# Nanobody edits against a bacterial YCII-related protein

The surface covered by the nanobody, on a bacterial YCII-related domain-containing protein, comprised a loop rich in aromatic residues and proline, the helix following it, and neighbouring strands, loops and helix. All structures and outcomes here were computed, and no binding was measured.

Target: MENRTKSKFLVIYQDLNYDIPFTPELSDELTKKHVEHCRDLDSRGILFLCGPVMGEEKGMFILSAESLEEAEDCVNRDPFIINKCYKSYVINEIEEANAGNNYLLEKYLSGE

Starting nanobody: QVQLAESGGGLVQPGGSLRLSCSASGGINFILAMGWYRQAPGKQRELVASIKSKKSSTTNYADSVKGRFTISRDNVEKRVYLEMNNLKPEDTAVYYCNAVKLIGSYWGQGTQVTVSS

Here is the predicted structure of the unmutated complex.
Amino acid sequence: MENRTKSKFLVIYQDLNYDIPFTPELSDELTKKHVEHCRDLDSRGILFLCGPVMGEEKGMFILSAESLEEAEDCVNRDPFIINKCYKSYVINEIEEANAGNNYLLEKYLSGE
Amino acid sequence: QVQLAESGGGLVQPGGSLRLSCSASGGINFILAMGWYRQAPGKQRELVASIKSKKSSTTNYADSVKGRFTISRDNVEKRVYLEMNNLKPEDTAVYYCNAVKLIGSYWGQGTQVTVSS
């Protein structure tokens, strides 16, 4: 039974690093390691959604984690971050709006 | 996802010139570099020239082709070119276009270049 409260965190990888001398072999290797990282997060219940941000050369994760610190730890272990494939990232907590909470209508109407 | 189309190979005499062309289409976002590799019979595929996708003209050449080959790109159409001058019999190989993305790398089908008297 899960007794802990989890929050959603939006992570944006940015500043794609063109200074890395990527070869086909390095790209293929890092891709495999990145996917393994994603699978690990998913198996731990942390990965909500991820993918490339089309048109901006950015990466995106939505992580379900107990704290900002846990979310940052997950990001810092990504092979793309370890190898500085992106020069920076930003991370912010978000509140999920979905059908189950009526897209936060009741919260918005109450002023919370 | 990325499709690469090569052209410009052929038969040429030593000292001659050829221009190879490669166009990229499909999922072309995140392409970090494009370039040319070659493979002669019984040899491993080797880098010939590469050029980064940014507007900078950062290029890299194999030592064996420096001063004879020039890589360039057309930013509008995501094309790369290889101008090959003063061709030698040892340049005979299948030349492959390559695109390197952050996620994955992609190869063309190859075009034969033959330098023979």
């Amino acid at each position: 039974m899960e007794n802990r409260t989890k929050s959603k965190f939006l992570v944006i990888y940015q500043d794609l690093n063109y200074d890395i001398p990527f070869t086909p072999e390095l790209s293929d290797e890092l891709t495999k390691k990145h996917v393994e990282h994603c699978r690990d997060l998913d198996s731990r219940g942390i990965l909500f959604l991820c993918g490339p941000v089309m048109g901006e050369e950015k990466g995106m994760f939505i992580l379900s984690a107990e704290s900002l610190e846990e979310a940052e730890d997950c990001v810092n272990r990504d092979p793309f971050i370890i190898n500085k494939c992106y020069k920076s990232y930003v991370i912010n907590e978000i509140e999920e709006a979905n059908a189950g909470n009526n897209y936060l209508l009741e919260k918005y109407l109450s002023g919370e | 996802q990325v499709q690469l189309a090569e052209s410009g190979g052929g038969l040429v005499q030593p000292g001659g010139s050829l221009r190879l062309s490669c166009s990229a289409s499909g999922g072309i976002n995140f392409i970090l570099a494009m370039g040319w590799y070659r493979q002669a019979p019984g040899k491993q595929r080797e880098l010939v020239a590469s050029i980064k996708s940014k507007k900078s003209s950062t290029t890299n050449y194999a030592d064996s082709v420096k001063g004879r080959f020039t890589i360039s790109r057309d930013n509008v159409e995501k094309r790369v070119y290889l101008e090959m001058n003063n061709l030698k019999p040892e340049d005979t190989a299948v030349y492959y276009c390559n695109a390197v993305k952050l996620i994955g790398s992609y190869w063309g089908q190859g075009t034969q270049v033959t330098v023979s008297s």

Numbering ran sequentially along each chain, without an antibody scheme. Each round edited the binder and compared the variant with the incumbent, the best design so far.

## Round 1: V100A/G104V

In CDR3, V100 packed against target F22, T23 and P24, while the G104 backbone hydrogen-bonded to target S27 and T31. The variant was predicted to bind far more weakly than the incumbent. No reliable pose emerged; a branched valine may have strained the backbone at 104.

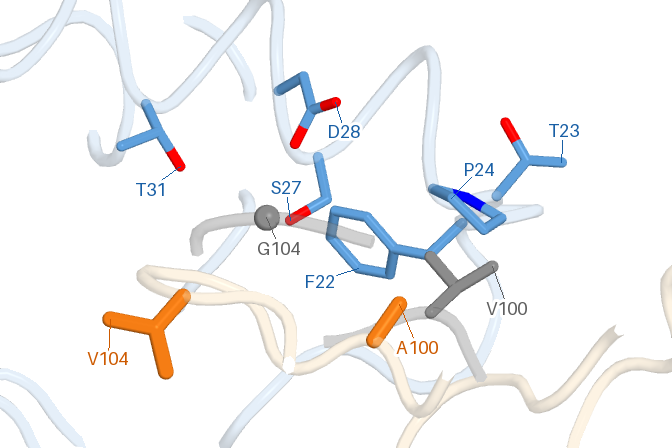
V100A/G104V near target F22, P24, S27 and T31, with old side chains gray, new ones orange and target residues blue. Each close-up shows one of several predicted models, with close polar atoms joined by dashes; the text goes by what most predictions agree on, which may be fewer bonds.

## Round 2: K52I/L102I

K52 in CDR2 hydrogen-bonded to the target Y18 backbone; L102 packed against target F22, F80, C85 and Y86 and made a backbone bond to S27. The modelled complex appeared about as stable as the incumbent's. Both hydrogen bonds disappeared, but I102 contacted target L16, F80, C85 and Y86, and binder F30 also reached L16, perhaps compensating.

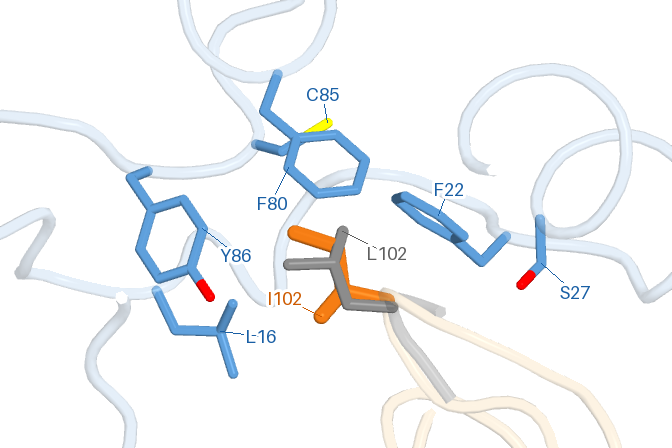
L102I beside target F22, F80, C85 and Y86.

## Round 3: V100A/L102P

These CDR3 residues both touched target F22. The predicted verdict was greatly reduced binding. The binder could not be placed confidently, possibly because proline restricts the backbone and lacks leucine's reach.

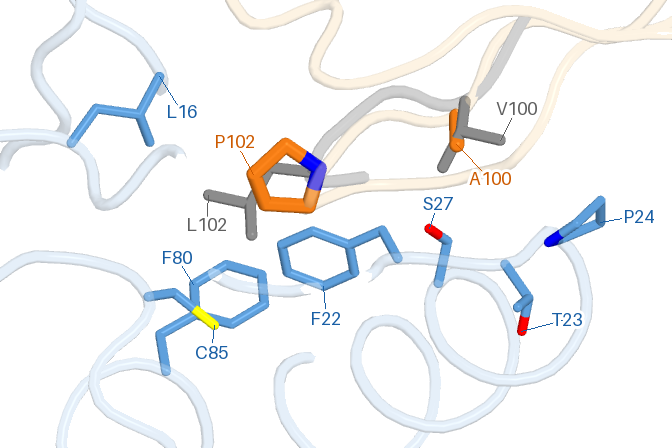
L102P/V100A near target F22, P24 and F80.

## Round 4: N29I/S53M/G104E/S105Q

N29 grazed target M54 and G55, and S53 grazed target Y18. G104 and S105 bonded to the target helix, the serine engaging D28 and resting on P24. The prediction flagged a large possible affinity loss. The pose was uncertain; glutamate near the acidic target D28 was one plausible cause.

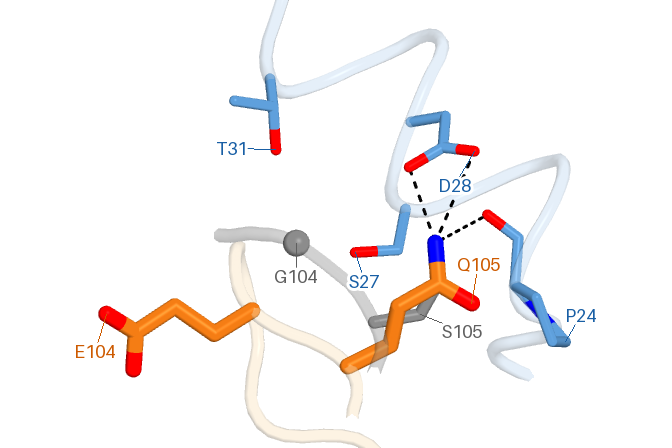
S105Q/G104E against target P24, S27, D28 and T31.

## Round 5: L32I/K52I

L32 in CDR1 lay against target L16, Y18 and F22, and K52 bonded to the Y18 backbone. The variant was expected to bind about as well as the incumbent. I32 kept target Y18 and F22, and I52 packed on Y18, suggesting that aliphatic contact could replace the hydrogen bond.

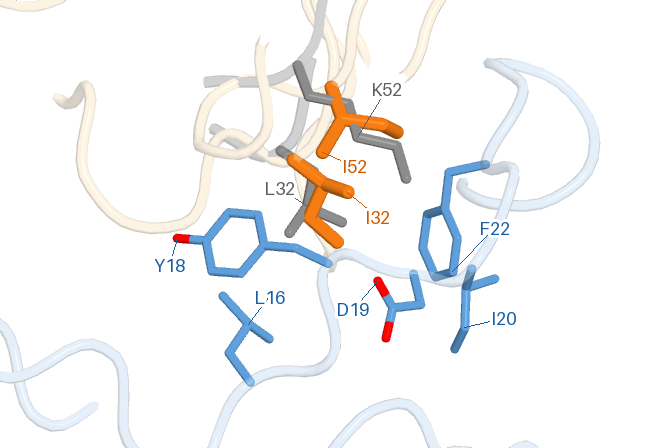
L32I/K52I beside target L16, Y18 and F22.

## Round 6: K54I/S105R

K54 rested on target Y18, and S105 hydrogen-bonded to target D28. The computed complex appeared less stable than the incumbent's. No dependable pose resulted. Although arginine could pair with aspartate, it may have been too long to replace serine here.

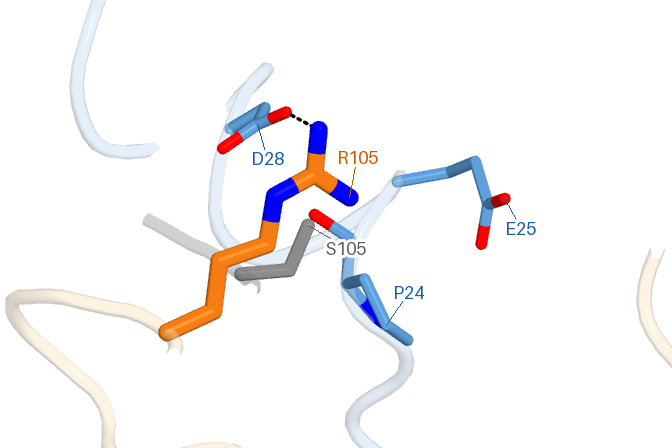
S105R near target P24, E25 and D28.

## Round 7: I31K/L32D/K54E/V100A

Binder I31 lightly touched target Y18, L32 and K54 packed against it, and V100 covered target F22 to P24. The model's verdict was reduced binding. The placement was unresolved; aspartate at 32 probably suited its hydrophobic surroundings poorly.

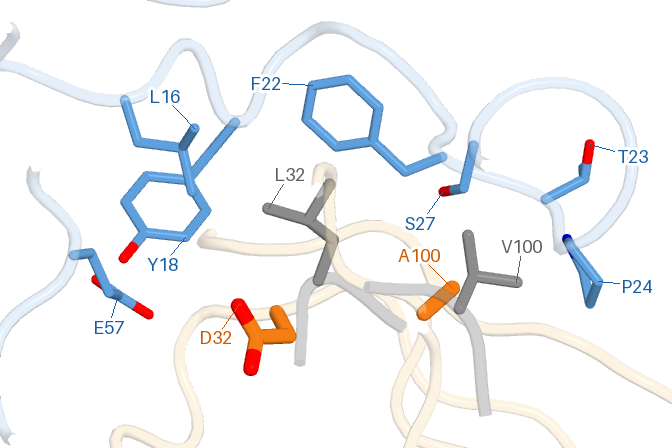
L32D/V100A near target L16, Y18, F22 and P24.

## Round 8: L102A/G104A

L102 occupied the hydrophobic patch around target F80, and G104 bonded to target S27 and T31. A large affinity loss was flagged as possible. With no credible pose to inspect, lost leucine packing and reduced backbone freedom both remained candidate explanations.

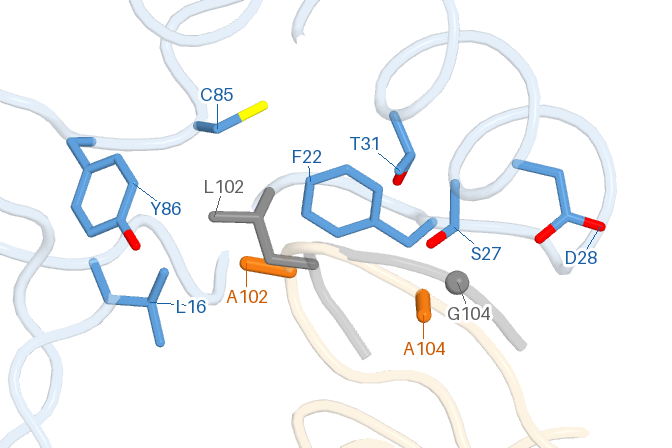
L102A/G104A near target F22, S27, T31 and Y86.

## Round 9: S53E/S105I

S53 made only glancing contact with target Y18, whereas S105 bonded to target D28 through backbone and side chain. The variant was predicted to be a weaker binder than the incumbent. Its pose was unsettled, perhaps because isoleucine offered the aspartate no hydroxyl.

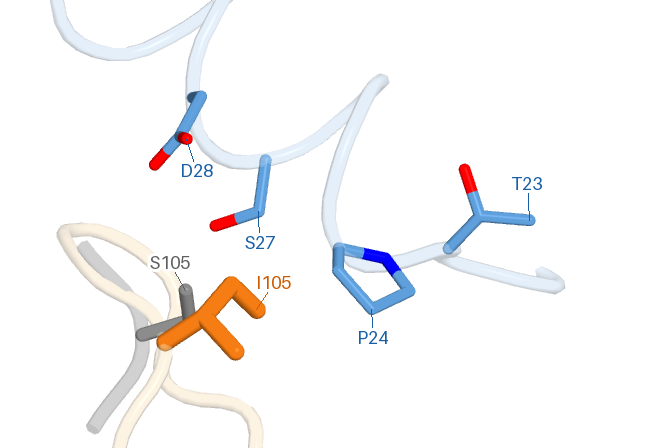
S105I beside target P24 and D28.

## Round 10: N29S/L32Y/G104V/S105V

N29 brushed target M54 and G55, L32 packed on the target's aromatic loop, and G104 and S105 held its helix. The complex appeared less stable in the model. No convincing arrangement was found; paired valines may have disturbed the helix contacts.

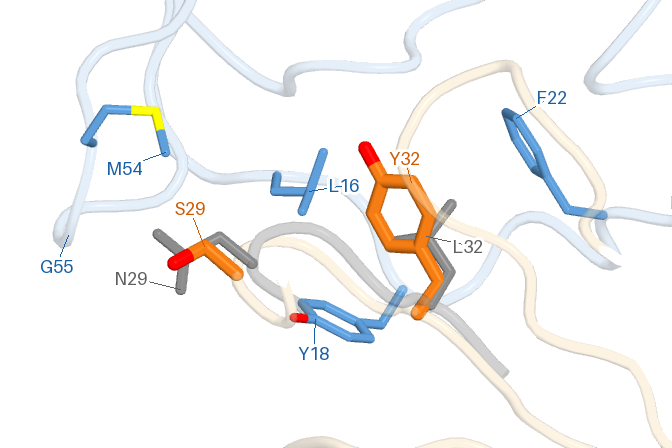
L32Y/N29S, laid onto the earlier pose, near target Y18, F22 and M54.

## Round 11: S53D/N98R/I103S/S105Y

S53 and N98 skimmed target Y18 and P24, respectively; I103 packed on target T31 and F80, and S105 bonded to target D28. The computed verdict was sharply reduced binding. The pose was indeterminate, but lost hydrophobic contact at 103 and added bulk at 105 were plausible contributors.

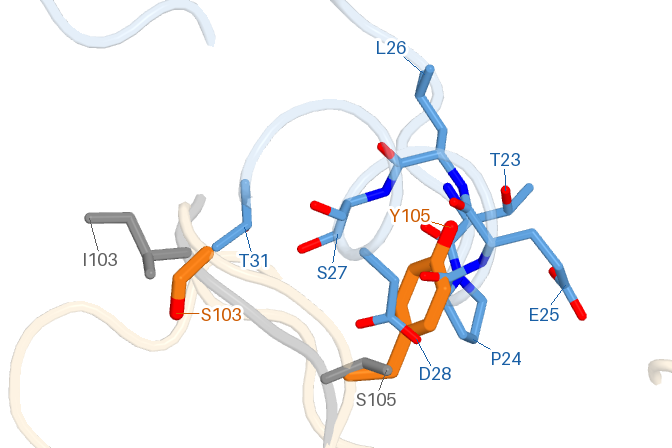
S105Y/I103S, laid onto the earlier pose, near target P24, D28 and T31.

## Round 12: A33Q/S53M/K55S/V100A

A33 and K55 had no persistent target contact, S53 grazed target Y18, and V100 covered target F22 to P24. The prediction flagged a possible affinity gain, and this variant became the incumbent.

Q33 packed on target F22 and hydrogen-bonded to its backbone, while A100 retained only F22. M53 and S55 added little direct contact. Binder N98 settled on target P24, although L102 lost target F22 and S27, and I103 lost target T31. The glutamine's reach may have helped, but no edit was isolated. V100A, present in three earlier losses, was evidently acceptable in this company.

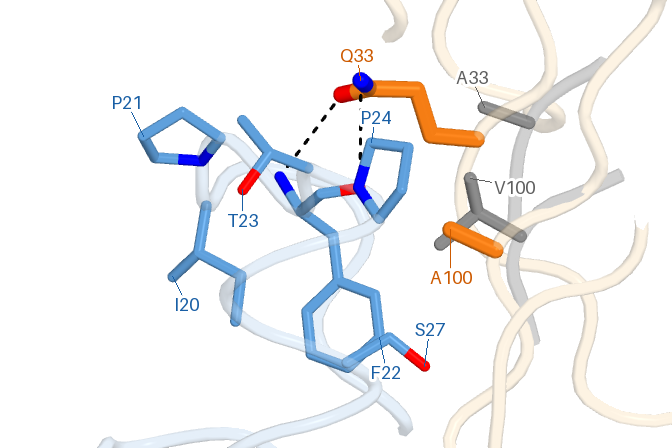
V100A/A33Q beside target F22, T23 and P24.

## Round 13: K52Q/N98D

K52 now packed on target D19 and bonded to its backbone, and N98 lay on target P24. The predicted complex appeared more stable than the incumbent's, and both edits were carried forward.

Q52 packed on target P21 and bonded to the F22 backbone, which binder Q33 released. D98 kept target P24, framework Y37 gained a hydrogen bond to target E25, and A100 shifted from target F22 to T23 and P24. The binder probably sat better along the loop, though either edit could have been responsible.

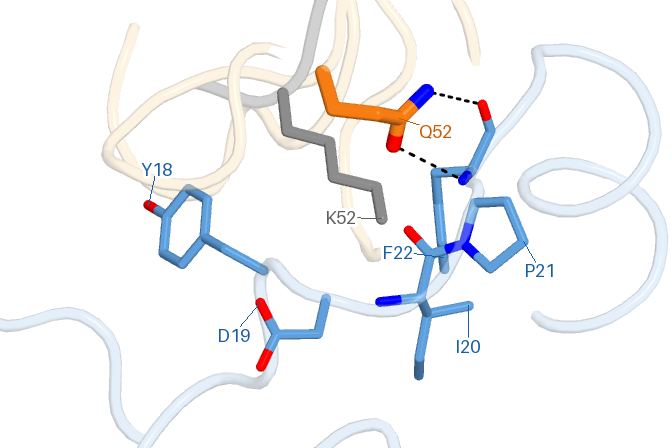
K52Q beside target D19, P21 and F22.

## Round 14: F30L/L32Y/L102M/G104A

F30 packed on target P52, E57 and K58, L32 on target L16, Y18 and F22, and L102 on target F80, C85 and Y86; G104 bonded to the target helix. The predicted verdict was much weaker binding. No trustworthy pose remained, perhaps because several anchors changed shape at once.

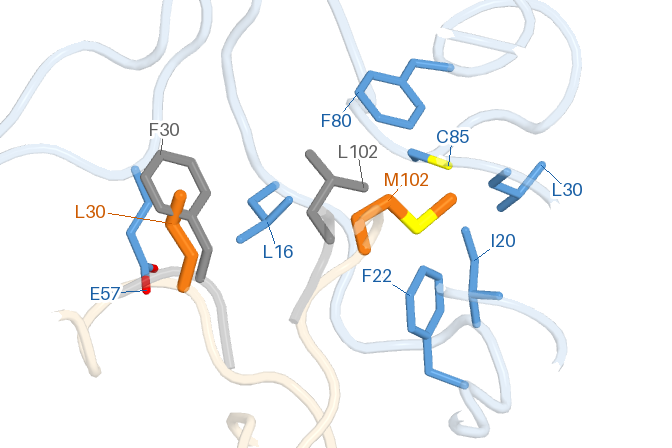
L102M/F30L, laid onto the earlier pose, near target F22, E57 and F80.

## Round 15: S56G/A100V

S56 brushed target Y18 and D19, and A100 packed on target T23 and P24. The model flagged a large possible affinity loss. G56 made no lasting contact, while V100 added target F22. Binder Q33 and Q52 gained bonds to the target backbone but lost packing on F22 and P21, and the bond from binder Y37 to target E25 vanished. Valine may have displaced the refitted interface, although the glycine could also have contributed.

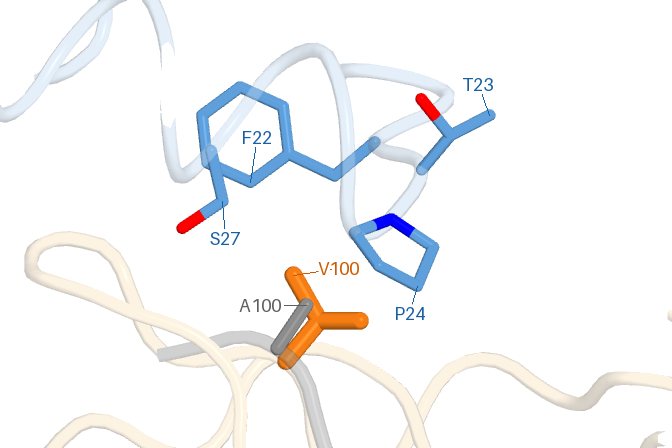
A100V against target F22, T23 and P24.

## Round 16: N29G/F30L/K54R/K101Y

N29 and F30 packed on target E57, with F30 also covering P52 and K58. K54 touched target Y18 and formed a salt bridge with E57, and the K101 backbone bonded to target S27. The variant was expected to bind more weakly than the incumbent.

Y101 kept the backbone bond, but G29 scarcely reached target E57, L30 exchanged target P52 and K58 for Y18, and R54 lacked the salt bridge. Reduced contact around target E57 was the likely cost.

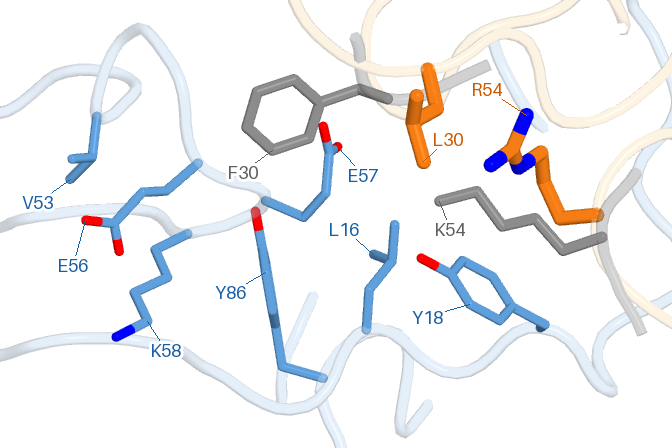
F30L/K54R near target Y18, E57 and K58.

## Round 17: I28T/S57G

Neither binder residue, in CDR1 and CDR2 respectively, touched the target consistently. The modelled complex appeared more stable, and the variant replaced the incumbent. The new residues made no steady contacts either, so contacts did not explain the gain.

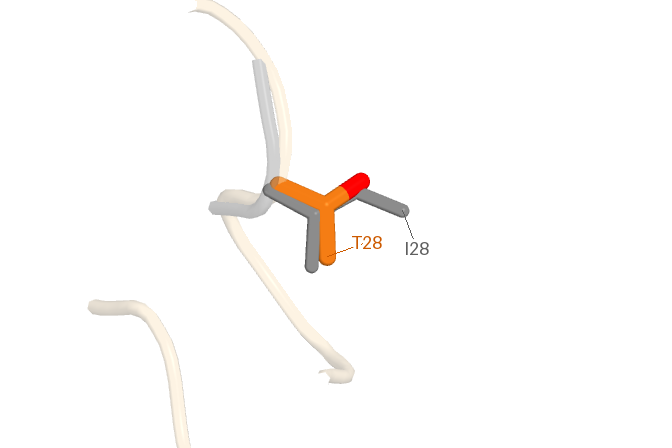
I28T, with no target residue close enough to be drawn.

## Round 18: Q33A/Q52G/I103F/G104Y

Q33 packed on target F22, Q52 engaged target P21 and the F22 backbone, I103 touched target F80, and G104 bonded to target S27 and T31. The computed verdict was reduced binding.

A33 retained target F22, F103 added target P52, and Y104 kept both backbone bonds while packing on target D28, so a large side chain could fit there. G52 lost its contacts, which may have outweighed these additions.

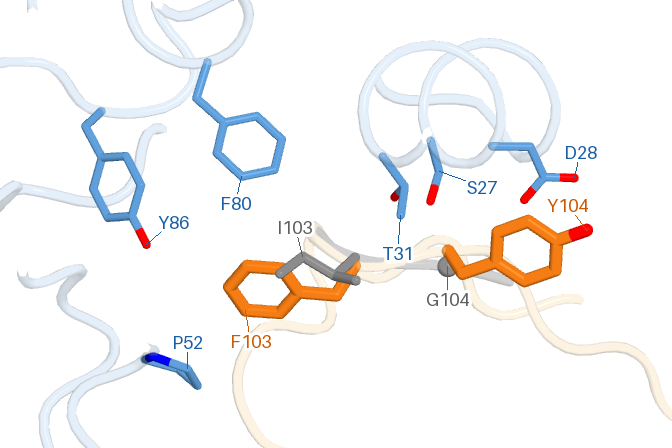
I103F/G104Y near target D28, T31, P52 and F80.

## The resulting design

The best design came from round 17 and carried I28T/A33Q/K52Q/S53M/K55S/S57G/N98D/V100A. It had a confidently modelled interface and was predicted to bind far better than the starting nanobody.

Final nanobody: QVQLAESGGGLVQPGGSLRLSCSASGGTNFILQMGWYRQAPGKQRELVASIQMKSSGTTNYADSVKGRFTISRDNVEKRVYLEMNNLKPEDTAVYYCDAAKLIGSYWGQGTQVTVSS

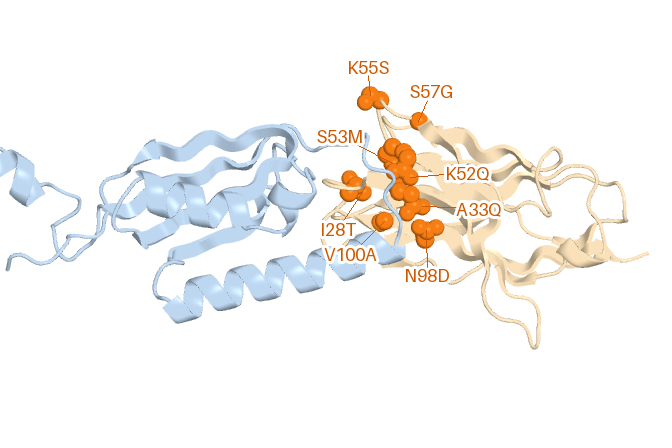
The whole final complex, with the target pale blue, the binder pale orange and side chains differing from the start as orange spheres.

## What the target wants from a binder

The predictions favored hydrophobic anchors: binder F30 on target P52, E57 and K58; leucine or isoleucine at 32 on target Y18 and F22; the same at 102 on target F80, C85 and Y86; and I103 on target F80. Along the target loop, they favored binder Q33 and Q52 around F22, M53 and K54 on Y18, and D98 with a small A100 at P24, which framework Y37 and W107 also covered.

At the target helix, they favored backbone bonds from binder K101 and G104 to S27, from G104 to T31, and a small hydroxyl side chain at 105 for D28. Every variant replacing G104 or S105 fared worse, as did those shrinking F30, putting a charge or tyrosine at 32, or placing alanine, proline or methionine at 102. Because all these edits came in combinations, they marked likely things to avoid without establishing individual causes.